# Designing a minibinder against an Acidihalobacter UspA domain

The site on this UspA domain-containing protein from Acidihalobacter posed a mixed chemical problem. Aromatic and aliphatic side chains lay beside charged loops and exposed backbone, so a binder had to cover greasy surface while giving polar groups suitable partners. The starting point was a helical minibinder of 92 residues.

Target sequence: MGLYQRILVPVDGSGPAGKSLAQALALAADQGAAIKLITVVDEAIGDYMGGELAWIDPQTLRDNLVSGARKVLDAALAEARAAGLSAESELIESPEGRVGRAILKAAEDWQADLLVIATHGRHGLARLLLGSTTETLLRKGSLPMLVVPSAAPPA

Starting binder: HPSIREEIIELIRQFMKLLDEVKDGDDFDEVADEFEELVKKFIKKADKDDDDDKDELEAILKFMLYIVKNSYDAETLKKLLKEVLKHLEKNQ

Here is the predicted structure of the unmutated complex.
């Protein structure tokens, strides 16, 4: 048994998340670890409903965002399974945009022993740190994190 | 001089064309980042303008910011921008 057995990997289709996914897949193969892939959909839709935006159908908006996230998640799952890994996935709908909290809750619920994330991206370290509650959970938690620096596009 | 509404319509059309050329996640990130920056500029411009449709255009621009931040691929963003464009053109 390797040092890590249950690796959680948020995916979002971005270049940075793709690099962190590739590294997580390589690590999981080396360790014989199971992988869980997650995508969190930020559903702060209520802030944009009614008034000047009454023409927007909230169900259609939600369905489009979820469909795009599902496509990204399914592609990542297929990649992990093509690499011969034990892999599962979860699409998480997060009302009120608490993406970092949703990621950490998913890790707890699945008993992940490693979280692999990019420095940037919709599910990267910068997004995780949006909110004092998320920072507090990270400071007090015992979940190791592997932060994969992206070759982020230069300005 | 085009109105802010006309400028937003042209912005959307330009970015929908760029989204058609997206090949991978790095390409999408670049287009989405550029779009986000321009939307932020239009939010500031609309906030200072006294046009009759100022409140509508500000709301639309903030919504565009939301969808660019929350669309996971070019296909999703383009589909949502097409709905915004349709609304803007219908109510010119």
């Amino acid at each position: 048994m390797g040092l890590y057995q249950r690796i959680l990997v948020p995916v979002d289709g971005s270049g940075p998340a793709g690099k962190s996914l590739a590294q997580a897949l390589a690590l999981a193969a080396d360790q014989g670890a199971a992988i869980k892939l997650i995508t969190v959909v930020d559903e702060a839709i209520g802030d944009y409903m009614g008034g000047e935006l009454a023409w927007i159908d909230p169900q259609t908006l939600r369905d489009n965002l979820v469909s795009g996230a599902r496509k990204v998640l399914d592609a990542a799952l297929a990649e992990a399974r093509a690499a011969g890994l034990s892999a599962e996935s979860e699409l998480i709908e997060s009302p009120e945009g608490r993406v970092g909290r949703a990621i950490l809750k998913a890790a707890e619920d699945w008993q992940a022993d490693l979280l692999v994330i990019a420095t940037h991206g919709r599910h990267g370290l910068a997004r995780l740190l949006l909110g004092s509650t998320t920072e507090t959970l990270l400071r007090k938690g015992s979940l190791p994190m592997l932060v994969v620096p992206s070759a982020a596009p230069p300005a | 001089h085009p109105s802010i509404r006309e400028e937003i319509i042209e912005l959307i059309r330009q970015f929908m064309k760029l989204l058609d050329e997206v090949k991978d996640g790095d390409d999408f990130d670049e287009v989405a980042d550029e779009f986000e920056e321009l939307v932020k500029k239009f939010i500031k411009k609309a906030d200072k303008d006294d046009d009759d449709d100022k409140d509508e255009l500000e709301a639309i621009l903030k919504f565009m910011l939301y969808i660019v931040k929350n669309s996971y691929d070019a296909e999703t963003l383009k589909k949502l921008l097409k709905e915004v464009l349709k609304h803007l053109e219908k109510n010119q």

All structures were modeled, and every binding effect was a prediction rather than a measurement. Each design was compared with the parent sequence, meaning the best one up to that point. Target residues are labeled as such; all others belong to the binder.

## 1. D26E/K69Q

D26 in helix 2 only grazed target G15, as K69 in helix 3 did target R122. With D26E/K69Q, the binder was predicted to hold the target about as tightly as the parent sequence, which stayed in place. E26 also brushed target K19, and Q69 target R127, but these contacts were probably too marginal to matter.

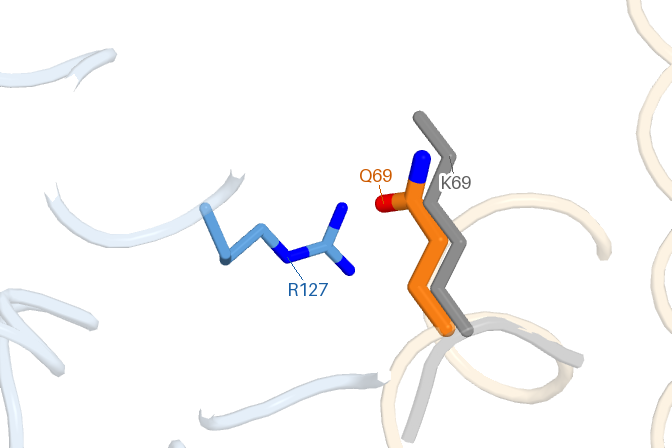
K69Q near target R127, with the old side chain in gray, the new one in orange and the target residue in blue. Only one of the repeated predictions is pictured each time, with dashes for its possible hydrogen bonds; the text counts only contacts that most of the models share.

## 2. G25F/A59W

G25 in helix 2 lightly touched target G13 and G15, while A59 in helix 3 rested against target E52 and L53. The computed binding verdict was far worse, and the pair was dropped. F25 lay against target G13 and S14, and W59 kept the alanine's partners. D29 lost its hydrogen bond to the backbone of target G15 as D26 gained one. Crowding was plausible, though neither mutation was tested alone.

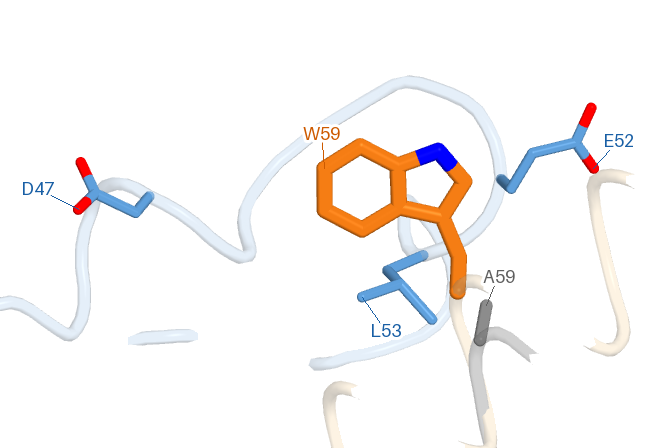
A59W beside target D47, E52 and L53.

## 3. A59L/L80F

A59 sat against target E52 and L53, and L80 in helix 4 against target L61 and N64. Once A59L/L80F was in the sequence, predicted affinity was lower, so the parent sequence stood. L59 found no new partner. F80 added target L65, but T76 lost it, and E56 came close to the like charge of target E52. Together with design 2, this suggested little spare room at position 59.

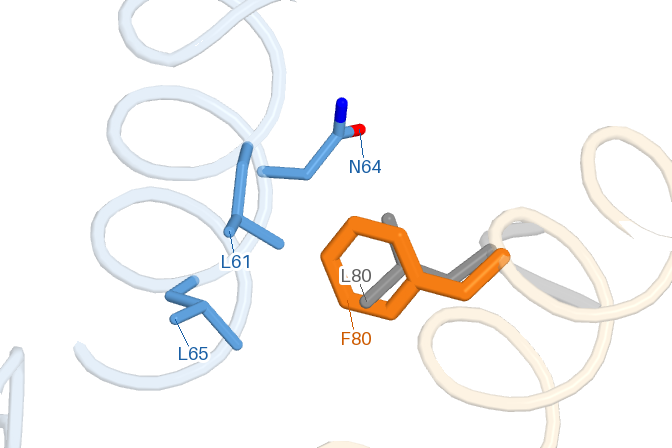
L80F among target L61, N64 and L65.

## 4. S71E

S71, in the loop between helices 3 and 4, hydrogen-bonded through its backbone to target R122. The S71E variant showed a predicted affinity loss and was set aside. The backbone bond survived, although T76 lost contact with target L65. The contacts explained little; the loop may simply have preferred a small residue.

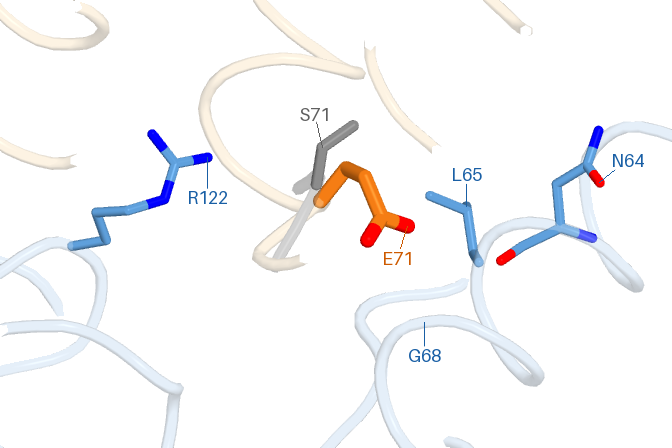
S71E with target N64, L65, G68 and R122.

## 5. E56D/F63M

In helix 3, E56 skimmed target E52, while F63 nestled among target Y48, L53, I56 and L61. The takeaway was that modeled binding deteriorated sharply, and neither mutation was kept. D56 had no stable contact. M63 retained only target L61 from the old set, adding target M49 and W55, and H87 lost its hydrogen bond to target W55. A flexible methionine probably filled this hydrophobic patch less well than a ring.

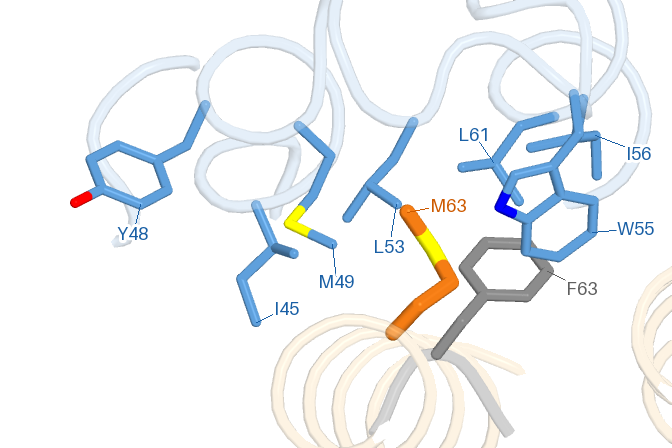
F63M amid target Y48, M49, L53, W55, I56 and L61.

## 6. F63V/Y66I

F63 occupied that same patch. One turn along, Y66 leaned on target Y48 and L65 and hydrogen-bonded to the backbone of target D42. This binder was predicted to grip the target far more loosely and was discarded. V63 no longer reached target I56 or L61, while I66 met target A44, I45 and Y48 without the hydrogen bond. Loss of the F63 ring, shared with design 5, was the likeliest cause, though it was not isolated.

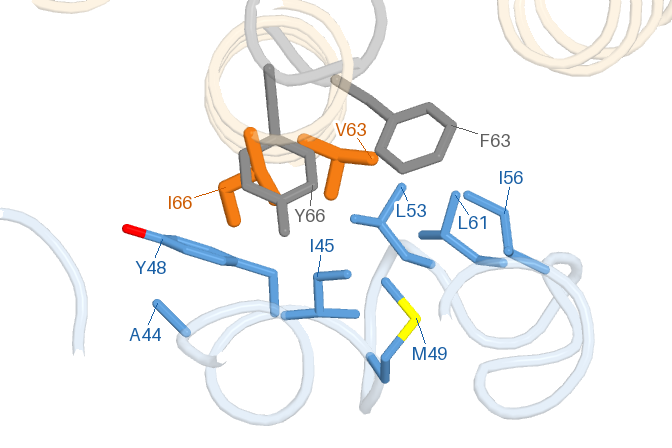
F63V/Y66I with target A44, I45, Y48, L53, I56 and L61.

## 7. G25A/N70R

G25 made glancing contact with target G13 and G15, and N70, at the end of helix 3, lay against target D42. The verdict was improved predicted binding, and G25A/N70R entered the parent sequence. A25 settled on target S14. R70 formed a salt bridge with target D42, hydrogen-bonded to its backbone and touched target L65, taking over the last two roles from Y66. Arginine's reach and positive charge plausibly suited this acidic spot, but the alanine may also have contributed.

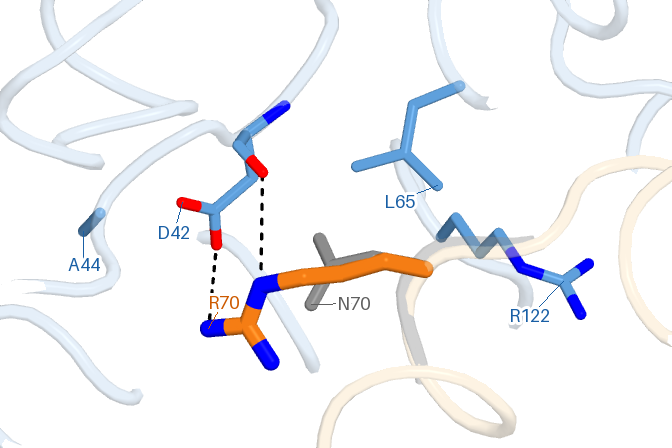
N70R beside target D42, A44, L65 and R122.

## 8. D73T

The loop residue D73 scarcely reached target G68 and K71. With D73T in place, predicted affinity was higher, and the mutation was carried forward. T73 fitted against target G68, while Y72 lost contact with target V72. Glycine leaves a bare patch on a helix, which threonine's compact, partly nonpolar side chain probably covered better than a strongly hydrated carboxylate.

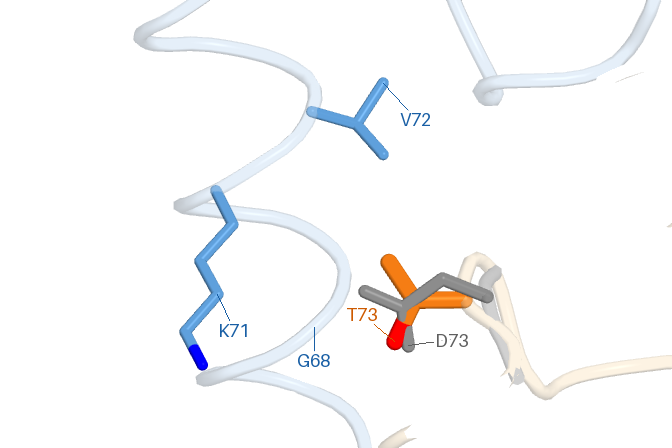
D73T facing target G68, K71 and V72.

## 9. S71R/K79Y

S71 made its backbone hydrogen bond to target R122, and K79 in helix 4 brushed target N64. The variant suffered a large predicted affinity loss and was not retained. R71 lost the bond and only grazed target H123 and G124, while Y79 lay on target T60 and N64. The whole binder shifted, separating A59 from target L53 and F63 from target L61. As with S71E, a long side chain may have disturbed the loop, although K79Y could have shared the blame.

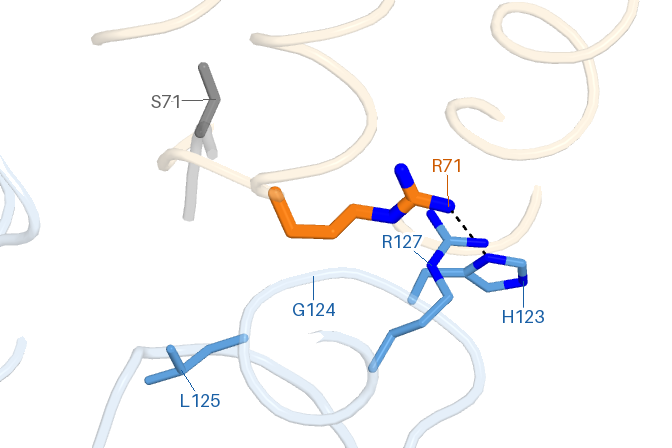
S71R near target H123, G124, L125 and R127, with the old binder superimposed on the new pose.

## 10. I60V/Y72K

I60 in helix 3 skimmed target L53 and W55. In the loop, Y72 contacted target D12, T39, A69, R122 and H123, hydrogen-bonding to the last of these and to the backbone of target V40. The upshot was better modeled binding, and both mutations joined the parent sequence.

V60 remained peripheral. K72 kept target D12, A69 and the bond to target V40, and its backbone bonded to target R122. F28 and D29 also gained contact with that arginine, D29 through a salt bridge. A slimmer, positive side chain may have suited target D12 while freeing target R122 to meet helix 2, but the two mutations were not separated.

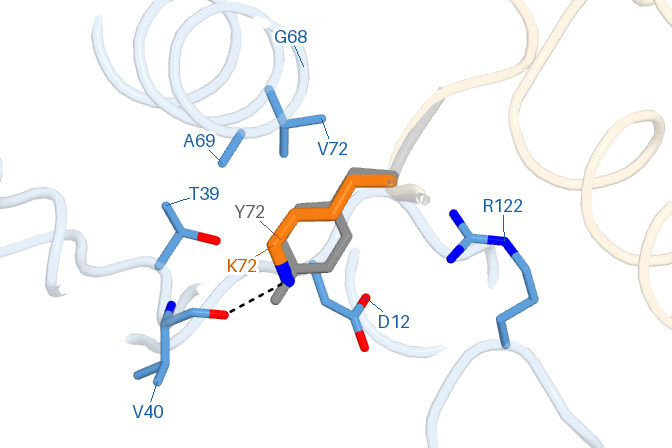
Y72K among target D12, T39, V40, A69 and R122.

## 11. E36S/E75D

E36 in helix 2 hydrogen-bonded to target H123, and E75 in helix 4 formed a salt bridge with target K71. This binder was predicted to bind much like the parent sequence, which was kept. S36 made no lasting contact, whereas D75 preserved the salt bridge. The bond from E36 seemed dispensable, and either acid appeared adequate at position 75.

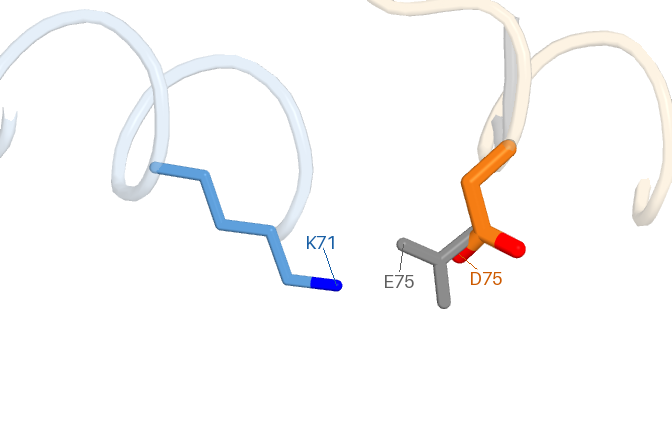
E75D opposite target K71.

## 12. A25V/K62A

A25 rested on target S14, and K62 in helix 3 on target Y48. The computed verdict was roughly steady binding, leaving the parent sequence as it was. V25 still met target S14, while A62 lost contact with the target. Position 25 apparently tolerated modest extra bulk, and the lysine's contact probably added little.

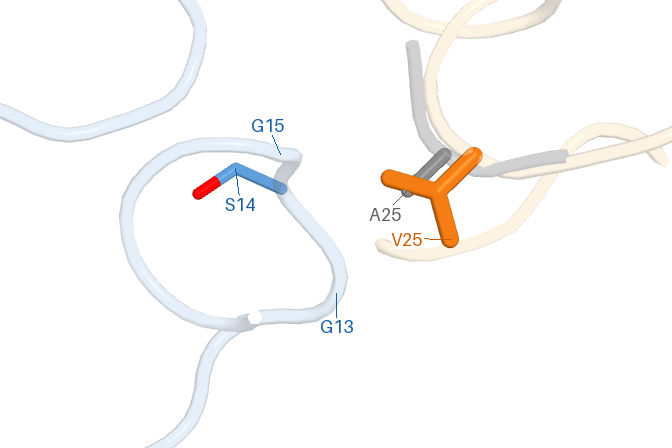
A25V beside target G13, S14 and G15.

## 13. F28Y/Y66A

F28 in helix 2 lay against target R122, and Y66 by now touched target A44, I45, Y48 and L61. Once F28Y/Y66A was introduced, predicted affinity was essentially unchanged, and the pair was not adopted. Y28 kept the arginine contact, A66 retained only target Y48, and R70 picked up target L65. Despite its broad footprint, Y66 seemed replaceable, perhaps because R70 had assumed its hydrogen bond.

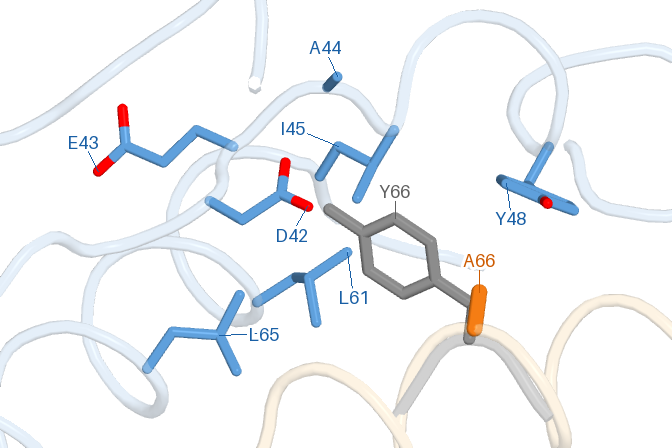
Y66A with target D42, A44, I45, Y48, L61 and L65.

## 14. D33T

D33 in helix 2 hydrogen-bonded to target H123. The takeaway for D33T was that predicted binding held about steady, so the parent sequence stood. T33 bonded to the same histidine, suggesting that a hydroxyl could serve without the negative charge. S71 lost its backbone bond to target R122 at no evident cost.

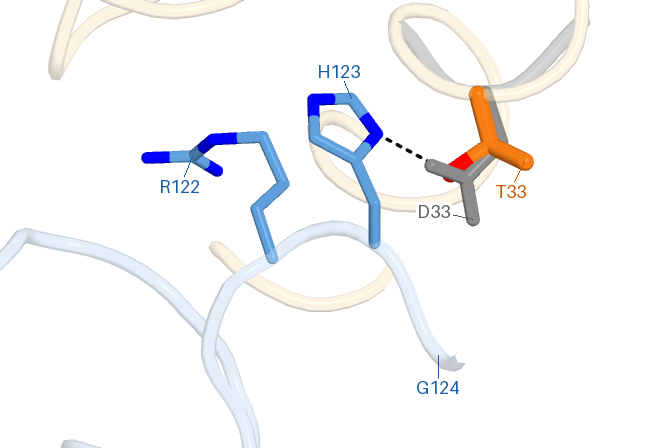
D33T near target R122, H123 and G124.

## 15. D33Y/V84W

D33 bonded to target H123, and V84 in helix 4 sat against target W55. With D33Y/V84W, the binder was predicted to hold the target more loosely, and the pair was dropped. Y33 only brushed the histidine, W84 spread over target L53, W55 and I56, and D55 lost contact with target E52. Either the missing hydrogen bond or crowding by tryptophan could have outweighed the added hydrophobic contact.

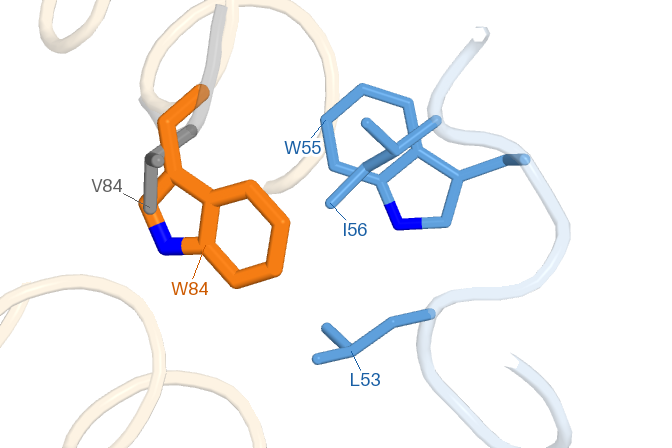
V84W against target L53, W55 and I56.

## What this target wanted from a binder

The best overall was design 10, carrying G25A/I60V/N70R/Y72K/D73T. It was predicted to bind far better than the starting binder, and its interface was modeled with confidence.

Final binder: HPSIREEIIELIRQFMKLLDEVKDADDFDEVADEFEELVKKFIKKADKDDDDDKDELEAVLKFMLYIVKRSKTAETLKKLLKEVLKHLEKNQ

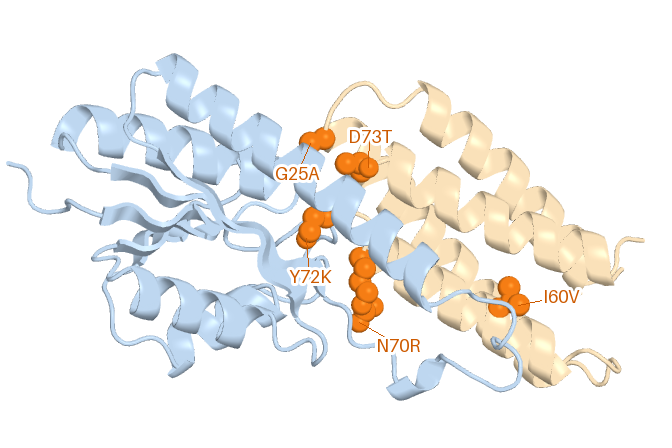
The final complex, with the target in pale blue, the binder in pale orange and side chains that differ from the start as orange spheres.

The predictions favored an aromatic F63 against target L53, I56 and L61, flanked by a small A59 and the aliphatic L80 and V84. Around the end of helix 3, they favored R70 paired with target D42, a small S71, K72 near target D12 and T73 over target G68. Of the retained mutations, only D73T was tested alone. Helix 2 completed the modeled interface with A25 on target S14, an acidic D29 at target R122 and a short hydrogen-bonding residue at position 33 for target H123.

Positions 36, 62 and, with R70 present, 66 appeared tolerant of small side chains. The predictions argued against long, charged residues at position 71 and, on the evidence of paired mutations, against removing the F63 ring or adding bulk at positions 59, 80 and 84.